Student: The target is a DUF4248 domain-containing protein from Bacteroides: MKHSEFVVKCYNKQELAQIYFPDLTIRASVNKLRRWMRRCKPLMDEILSTDFHPKTKAFFVREVRLITYYLGKPGDL

The starting antibody Fv, with heavy (HC) and light (LC) chains each numbered sequentially, is: VH: EVQLVQSGAEVKKPGESLKISCKGSGYDFTYYLIGWVRQMPGKGLEWMGMIVIKNGKAYYSEKFKVQVTISADKSISTAYLQWSSLKASDTAMYYCARYEFDSWTYLDYWGQGTLVTVSS VL: DIVMTQTPLSLSVTPGQPASISCRSSQSLLDEDGFTVLHWYLQKPGQSPQLLIYEVSNRFSGVPDRFSGSGSGTDFTLKISRVEAEDVGVYYCMQKLDDPDTFGQGTKVEIK

In silico complex, binder last:
Amino acid sequence: MKHSEFVVKCYNKQELAQIYFPDLTIRASVNKLRRWMRRCKPLMDEILSTDFHPKTKAFFVREVRLITYYLGKPGDL
Amino acid sequence: EVQLVQSGAEVKKPGESLKISCKGSGYDFTYYLIGWVRQMPGKGLEWMGMIVIKNGKAYYSEKFKVQVTISADKSISTAYLQWSSLKASDTAMYYCARYEFDSWTYLDYWGQGTLVTVSS
Amino acid sequence: DIVMTQTPLSLSVTPGQPASISCRSSQSLLDEDGFTVLHWYLQKPGQSPQLLIYEVSNRFSGVPDRFSGSGSGTDFTLKISRVEAEDVGVYYCMQKLDDPDTFGQGTKVEIK
Repeated sequence: MKHSEFVVKCYNKQELAQIYFPDLTIRASVNKLRRWMRRCKPLMDEILSTDFHPKTKAFFVREVRLITYYLGKPGDL
Repeated sequence: EVQLVQSGAEVKKPGESLKISCKGSGYDFTYYLIGWVRQMPGKGLEWMGMIVIKNGKAYYSEKFKVQVTISADKSISTAYLQWSSLKASDTAMYYCARYEFDSWTYLDYWGQGTLVTVSS
Repeated sequence: DIVMTQTPLSLSVTPGQPASISCRSSQSLLDEDGFTVLHWYLQKPGQSPQLLIYEVSNRFSGVPDRFSGSGSGTDFTLKISRVEAEDVGVYYCMQKLDDPDTFGQGTKVEIK
């Protein structure tokens, strides 16, 4: 049995996507994470209300907390 | 259908102020970014800046940072481009365009353009 | 700023003949996630620009398959397999890897 505790910290976009979807390619995992986030309107309301930069390649701690709050932690299923 | 409708052509004198608009419809305006692009007569396209509609934060090309203000009123699905003091060199066509939501890397739908003419 | 250089700046093409437009960037447009953020737009006479190709080679909705894009790194090409009268206009490449977004100078395509 493999249990990894997800750590809330800053992640590059591809890092977080790969943690959520480890069996996908980097590109596929990034696209899937974006789609999951997009389908969750309350998450997007909060993400787009932050200082989240359009061109950022990273999620900061606040964004990571929001993502895991609404979508669940990676590994929790 | 996705549409961006811009305000009509403007004829102004140097020193006057101006605010032009870009109204989005057919999609949820607040979840997208709007960019502004200048085209001087007979010239190519120049990116001026963009705005995150949800939080109102604007980002500028260094060339335009002190020349214009980009803003939005999300309650009426409208973005704005404004000058406090126009110059003859501001004569150009101005386009608004929407960034594709998922990647924010390309402009998928464009407004019809607003021609601004500044002459003495 | 990333400089985008198009060649040629003007093309005069017989209807039904192929056309090819080159775009070169001053640095690689490959991002950390493996996407190449190079896009192509067409501005027909008297119209707004319209998206043709995104991320090098993906045709936007409604774009005919005679348009194709290719390239990698710093060198990119837009091809029109058989130029039609409706393809007249100015073609621009654009990058979104870094602020500011930058366009090529444009390539004017016209019919002989």

Tutor: The structures and the effect of every replacement are computed predictions, not measurements.

Student: Should HC Phe101Thr, in CDR-H3, be avoided?

Tutor: Yes, predicted binding drops. A large aromatic ring gives way to a small polar side chain, but neither version docks reliably, so no particular contact can be blamed. The start remains the working design.

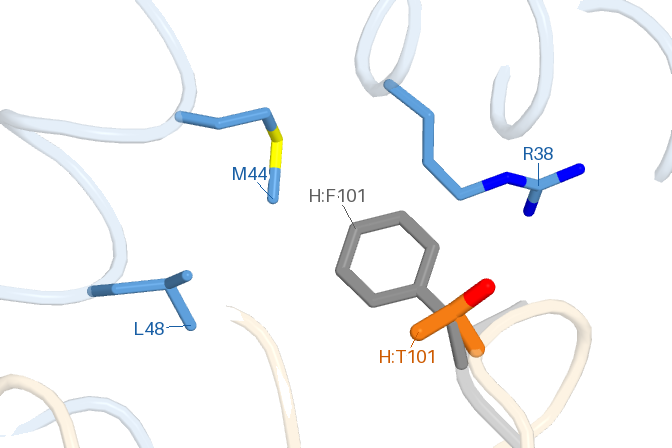
HC Phe101Thr, with the old side chain in gray, the new one in orange, and target Arg38, Met44 and Leu48 in blue. In every panel, a dashed line is a polar contact in that particular model; the text follows the consensus of the predictions, so the two can differ.

Student: Suppose LC Asn58Ser is introduced in CDR-L2. What happens to binding?

Tutor: Little change is predicted. Asparagine's contacts are uncertain, and the shorter serine makes no consistent contact with the target. It is not carried forward.

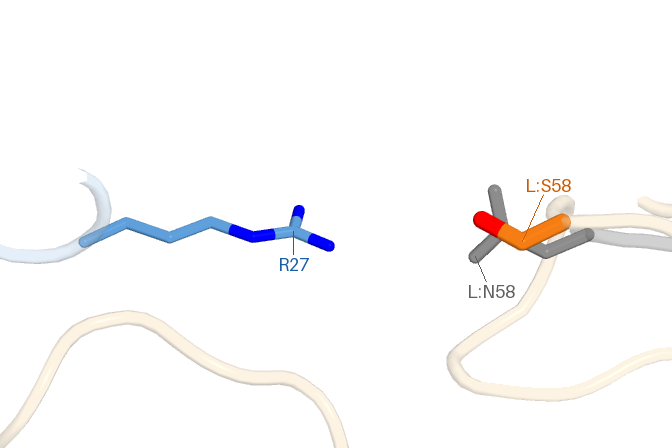
LC Asn58Ser, shown with target Arg27.

Student: Relative to the working design, is HC Tyr59Ser tighter or looser?

Tutor: Looser, by prediction, so tyrosine stays. Serine keeps a hydroxyl at this CDR-H2 position but gives up the ring. Lost packing surface might matter, though both poses are too uncertain to show it.

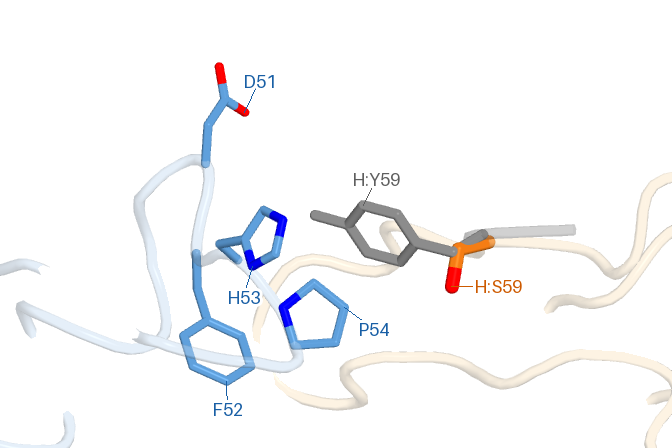
HC Tyr59Ser, shown with target Asp51, Phe52, His53 and Pro54.

Student: Is HC Lys54Val, also in CDR-H2, one to avoid?

Tutor: Yes, modelled binding falls, and lysine stays. A long, positive side chain becomes short and hydrophobic. Without a dependable pose for either, the effects of charge and reach cannot be separated.

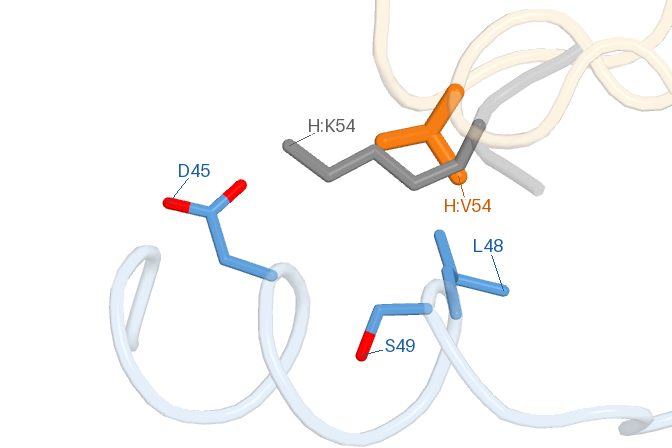
HC Lys54Val, shown with target Asp45, Leu48 and Ser49.

Student: What would LC Pro100Ile do in CDR-L3?

Tutor: It is expected to weaken binding and is set aside. Proline restricts the backbone, so replacing it may loosen the loop, but there are no trustworthy contacts to support that idea.

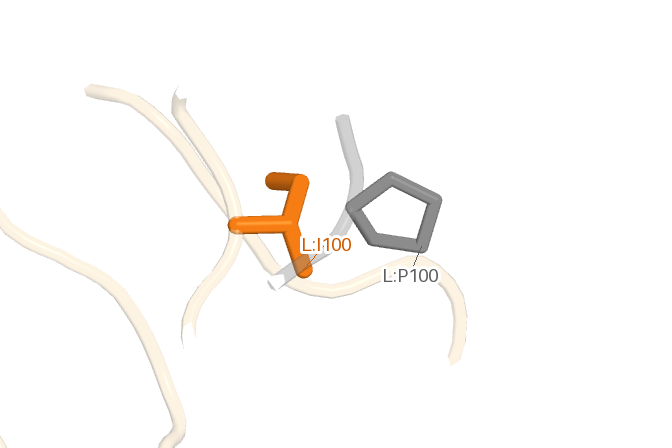
LC Pro100Ile, with no target residue close enough to be drawn.

Student: Does HC Asn55Leu bind more tightly or more loosely than the working design?

Tutor: More loosely, in the predictions, so asparagine remains in CDR-H2. Leucine is similar in size but lacks the amide's hydrogen bonding. Neither complex is defined well enough to confirm that as the cause.

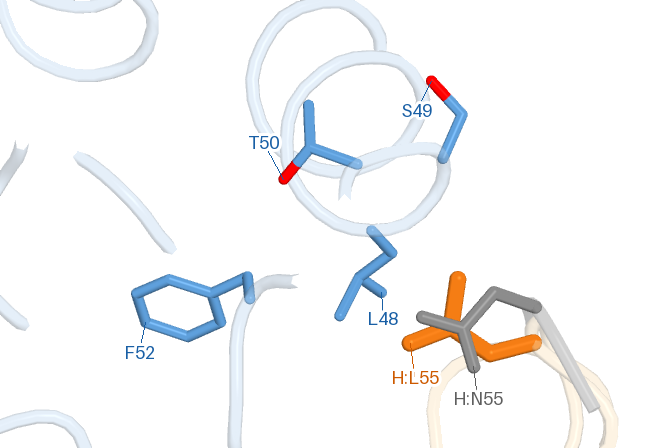
HC Asn55Leu, shown with target Leu48, Ser49, Thr50 and Phe52.

Student: Should HC Leu33Trp, in CDR-H1, be avoided?

Tutor: Yes, computed binding declines, and leucine is kept. Tryptophan needs much more room, but docking is uncertain before and after, so crowding is only a guess.

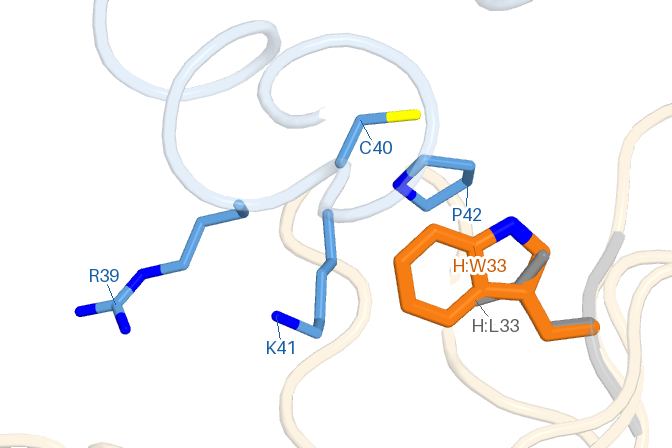
HC Leu33Trp, with the old binder laid onto the new pose, beside target Arg39, Cys40, Lys41 and Pro42.

Student: Suppose CDR-L3 takes LC Asp99Thr. What follows?

Tutor: Binding is predicted to weaken. The loop loses a negative charge, although neither pose is reliable enough to identify a partner for it. The working design is still the starting sequence.

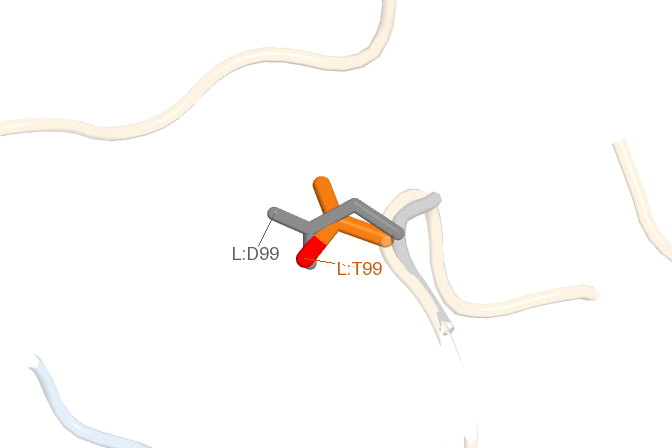
LC Asp99Thr, with the old binder laid onto the new pose and no target residue near enough to draw.

Student: Is HC Phe101Tyr a tighter or a looser binder than the working design?

Tutor: Far tighter, by prediction, and it becomes the working design. The previously uncertain complex now has a defined pose. HC Tyr101 rests against target Arg38 and hydrogen-bonds to that residue's backbone, while its own backbone also bonds to the arginine. Tyrosine adds only a hydroxyl, which plausibly anchors CDR-H3 while preserving the ring's packing surface.

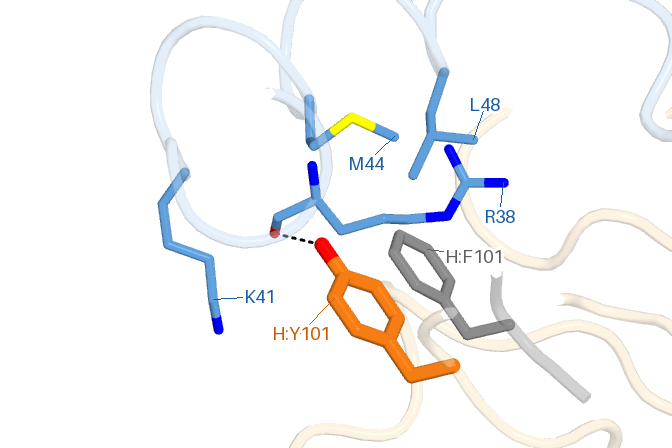
HC Phe101Tyr, shown with target Arg38, Lys41, Met44 and Leu48.

Student: Should HC Lys54His be avoided?

Tutor: Not necessarily; it is predicted to be neutral. Lysine forms a salt bridge with target Asp45 and lies against both Asp45 and Leu48. Histidine keeps that packing, trades the bridge for a hydrogen bond and also touches target Ser49. One polar interaction seems to substitute for the other. The working design keeps lysine.

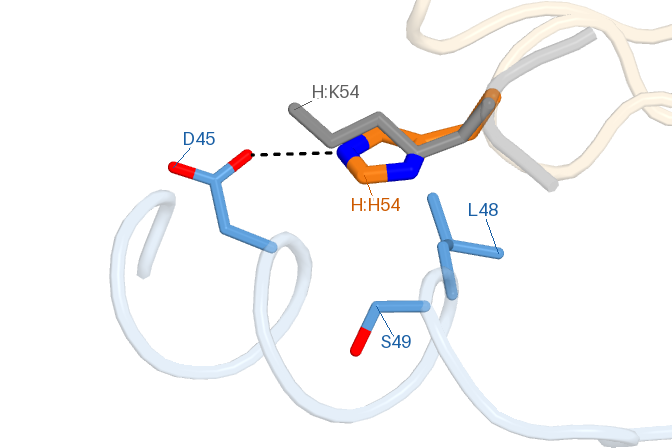
HC Lys54His, shown with target Asp45, Leu48 and Ser49.

Student: What happens if HC Trp104Gln is introduced in CDR-H3?

Tutor: Modelled binding weakens sharply, so tryptophan stays. Its broad ring system nestles among target Arg38, Met44, Leu48, Phe52 and Pro54. With glutamine, the pose is no longer dependable, probably because a smaller, polar side chain cannot cover this largely hydrophobic patch.

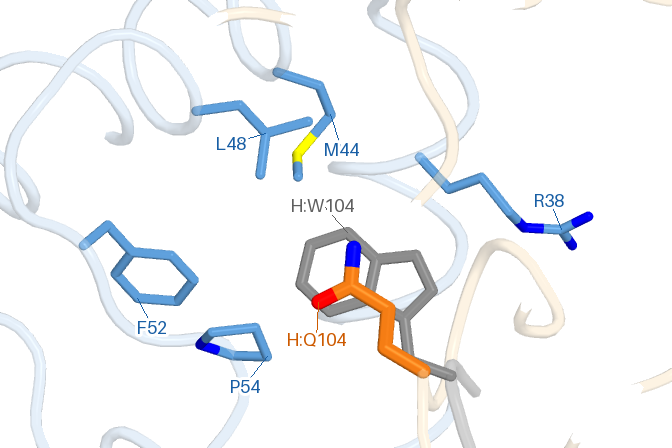
HC Trp104Gln, shown with target Arg38, Met44, Leu48, Phe52 and Pro54.

Student: Against the working design, is HC Tyr31Lys tighter or looser?

Tutor: Much looser, as computed, and it is dropped. This CDR-H1 tyrosine lies along target Lys41 and Asp45 and hydrogen-bonds to the aspartate. The lysine variant has no convincing placement. It could in principle pair with target Asp45, but losing the ring and bringing a positive charge near target Lys41 may outweigh that.

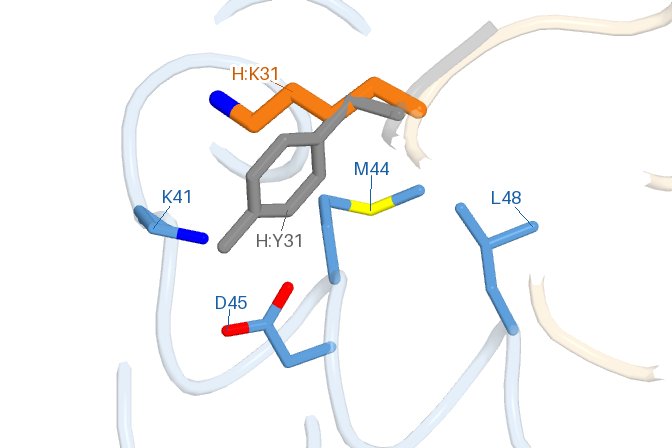
HC Tyr31Lys, shown with target Lys41, Met44, Asp45 and Leu48.

Student: Is HC Asn55Asp a replacement to avoid?

Tutor: Yes, predicted binding falls steeply, so asparagine is retained. It hydrogen-bonds to the backbone of target Leu48 and Thr50 and touches Ser49, whereas aspartate leaves the docking unresolved. Neither aspartate nor the earlier leucine can donate a side-chain hydrogen bond, which suggests that this stretch of target backbone needs a donor.

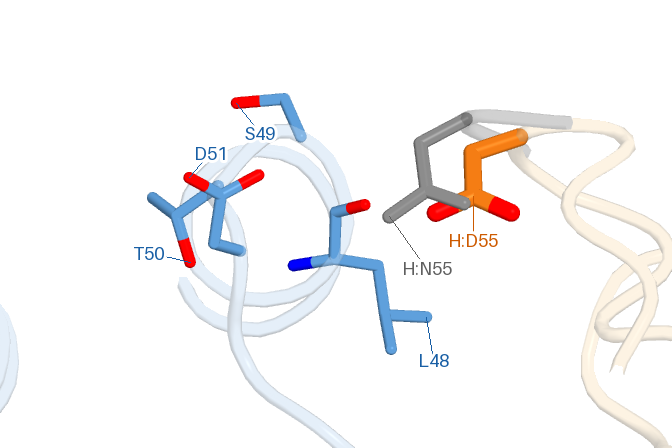
HC Asn55Asp, shown with target Leu48, Ser49, Thr50 and Asp51.

Student: Suppose the next step is HC Tyr101Ala. How does binding respond?

Tutor: It is expected to weaken greatly, and tyrosine stays. Alanine removes both the ring and the hydroxyl from beside target Arg38, and no reliable pose remains. Since threonine also fares worse than phenylalanine, small side chains appear ill suited here.

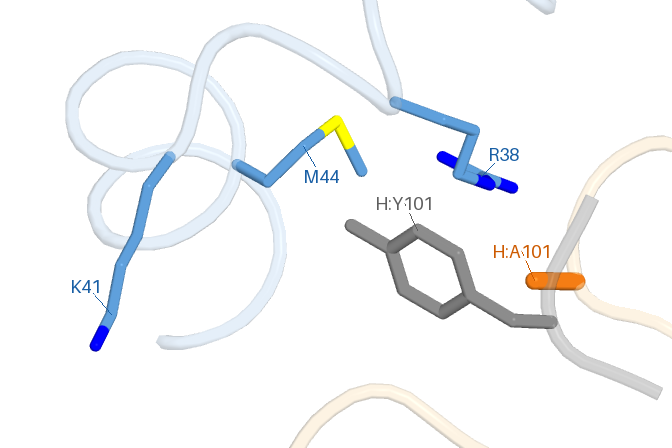
HC Tyr101Ala, shown with target Arg38, Lys41 and Met44.

Student: Is LC Val37Tyr, in CDR-L1, tighter or looser than the working design?

Tutor: Tighter in the predictions, and it is carried forward. Valine has no lasting contact with the target, while tyrosine hydrogen-bonds to target Arg34, presumably thanks to its longer reach and polar tip.

Other contacts shift and may contribute. LC Asp31 gains a salt bridge with target Lys57, and LC Asp33 settles against target Lys13. LC Glu32 exchanges its backbone hydrogen bond to target Gln14 for a side-chain one and stops packing against target Lys57. HC Asp102 loses a backbone hydrogen bond to target Arg34.

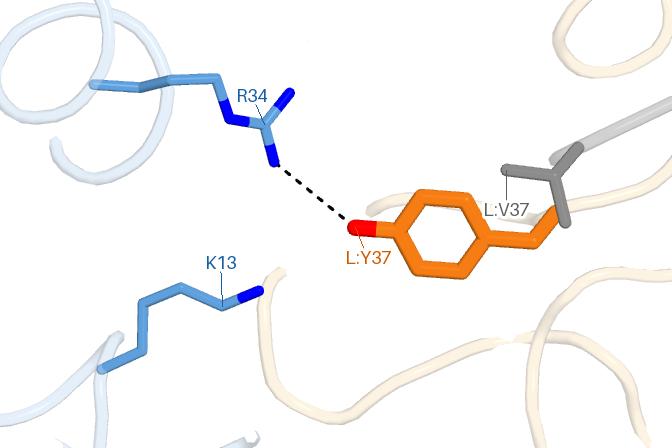
LC Val37Tyr, shown with target Lys13 and Arg34.

Student: In this background, should HC Tyr101Phe be avoided?

Tutor: Yes, computed binding drops, so tyrosine remains. Phenylalanine still leans on target Arg38, but the hydrogen bonds to it disappear. HC Asp28 gains a salt bridge with target Lys41 and HC Tyr31 gains contact with target Met44, apparently without making up the loss. This again points to the hydroxyl's value.

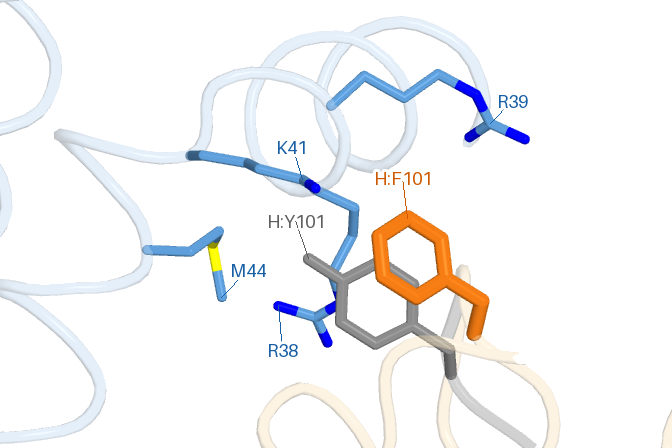
HC Tyr101Phe, shown with target Arg38, Arg39, Lys41 and Met44.

Student: What would happen with LC Lys96Ser in CDR-L3?

Tutor: Binding is predicted to improve, and serine joins the working design. The binder's lysine presses against target Lys55, putting like charges together, while serine only grazes it. Relief of that repulsion is the likely benefit. Meanwhile, LC Asp31 gains packing against target Lys57, and LC Asp99 loses its packing against target Lys55.

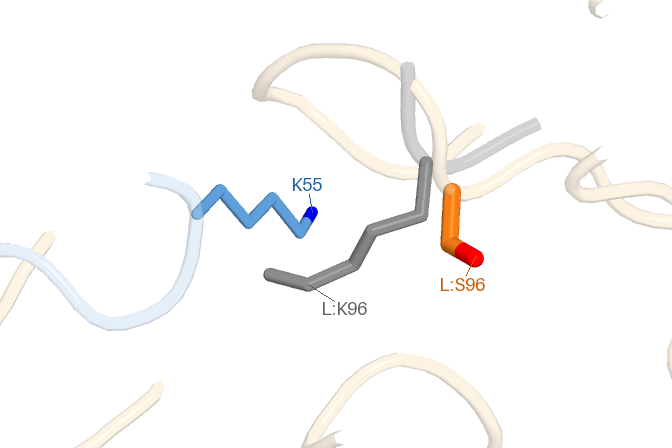
LC Lys96Ser, shown with target Lys55.

Student: Which design is best overall?

Tutor: The one carrying HC Phe101Tyr/LC Val37Tyr/LC Lys96Ser, predicted to bind far better than the start: VH: EVQLVQSGAEVKKPGESLKISCKGSGYDFTYYLIGWVRQMPGKGLEWMGMIVIKNGKAYYSEKFKVQVTISADKSISTAYLQWSSLKASDTAMYYCARYEYDSWTYLDYWGQGTLVTVSS VL: DIVMTQTPLSLSVTPGQPASISCRSSQSLLDEDGFTYLHWYLQKPGQSPQLLIYEVSNRFSGVPDRFSGSGSGTDFTLKISRVEAEDVGVYYCMQSLDDPDTFGQGTKVEIK

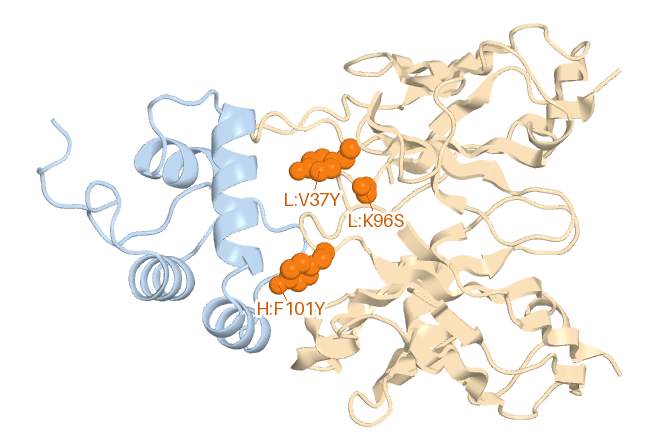
The whole final complex, with the target in pale blue, the binder in pale orange and the side chains that differ from the start as orange spheres.

Student: What does this target want from a binder?

Tutor: On the heavy chain, the predictions favor aromatic packing with well-placed hydrogen bonds. HC Trp104 covers the hydrophobic patch, HC Tyr101 bonds to target Arg38 and Lys41, and HC Tyr31 bonds to target Asp45. HC Asn55 supplies an amide for the target's backbone, and HC position 54 accepts lysine or histidine opposite target Asp45. In the final complex, HC Leu33 and Tyr59 both meet target Pro54, which may explain why enlarging the first or shrinking the second is unfavorable.

On the light chain, they favor acidic and polar groups facing the target's positive charges. LC Asp31 pairs with target Lys57, LC Asp33 with target Lys13 and Arg34, and LC Asp99 and Asp101 with target Lys55, though of these aspartates only Asp99 is varied. LC Tyr37 reaches target Arg34, and a small, neutral serine suits LC position 96.

The predictions argue against stripping those aromatic rings, removing the hydroxyl of HC Tyr101 or the donor of HC Asn55, replacing LC Pro100 with isoleucine, or placing a positive charge beside target Lys55.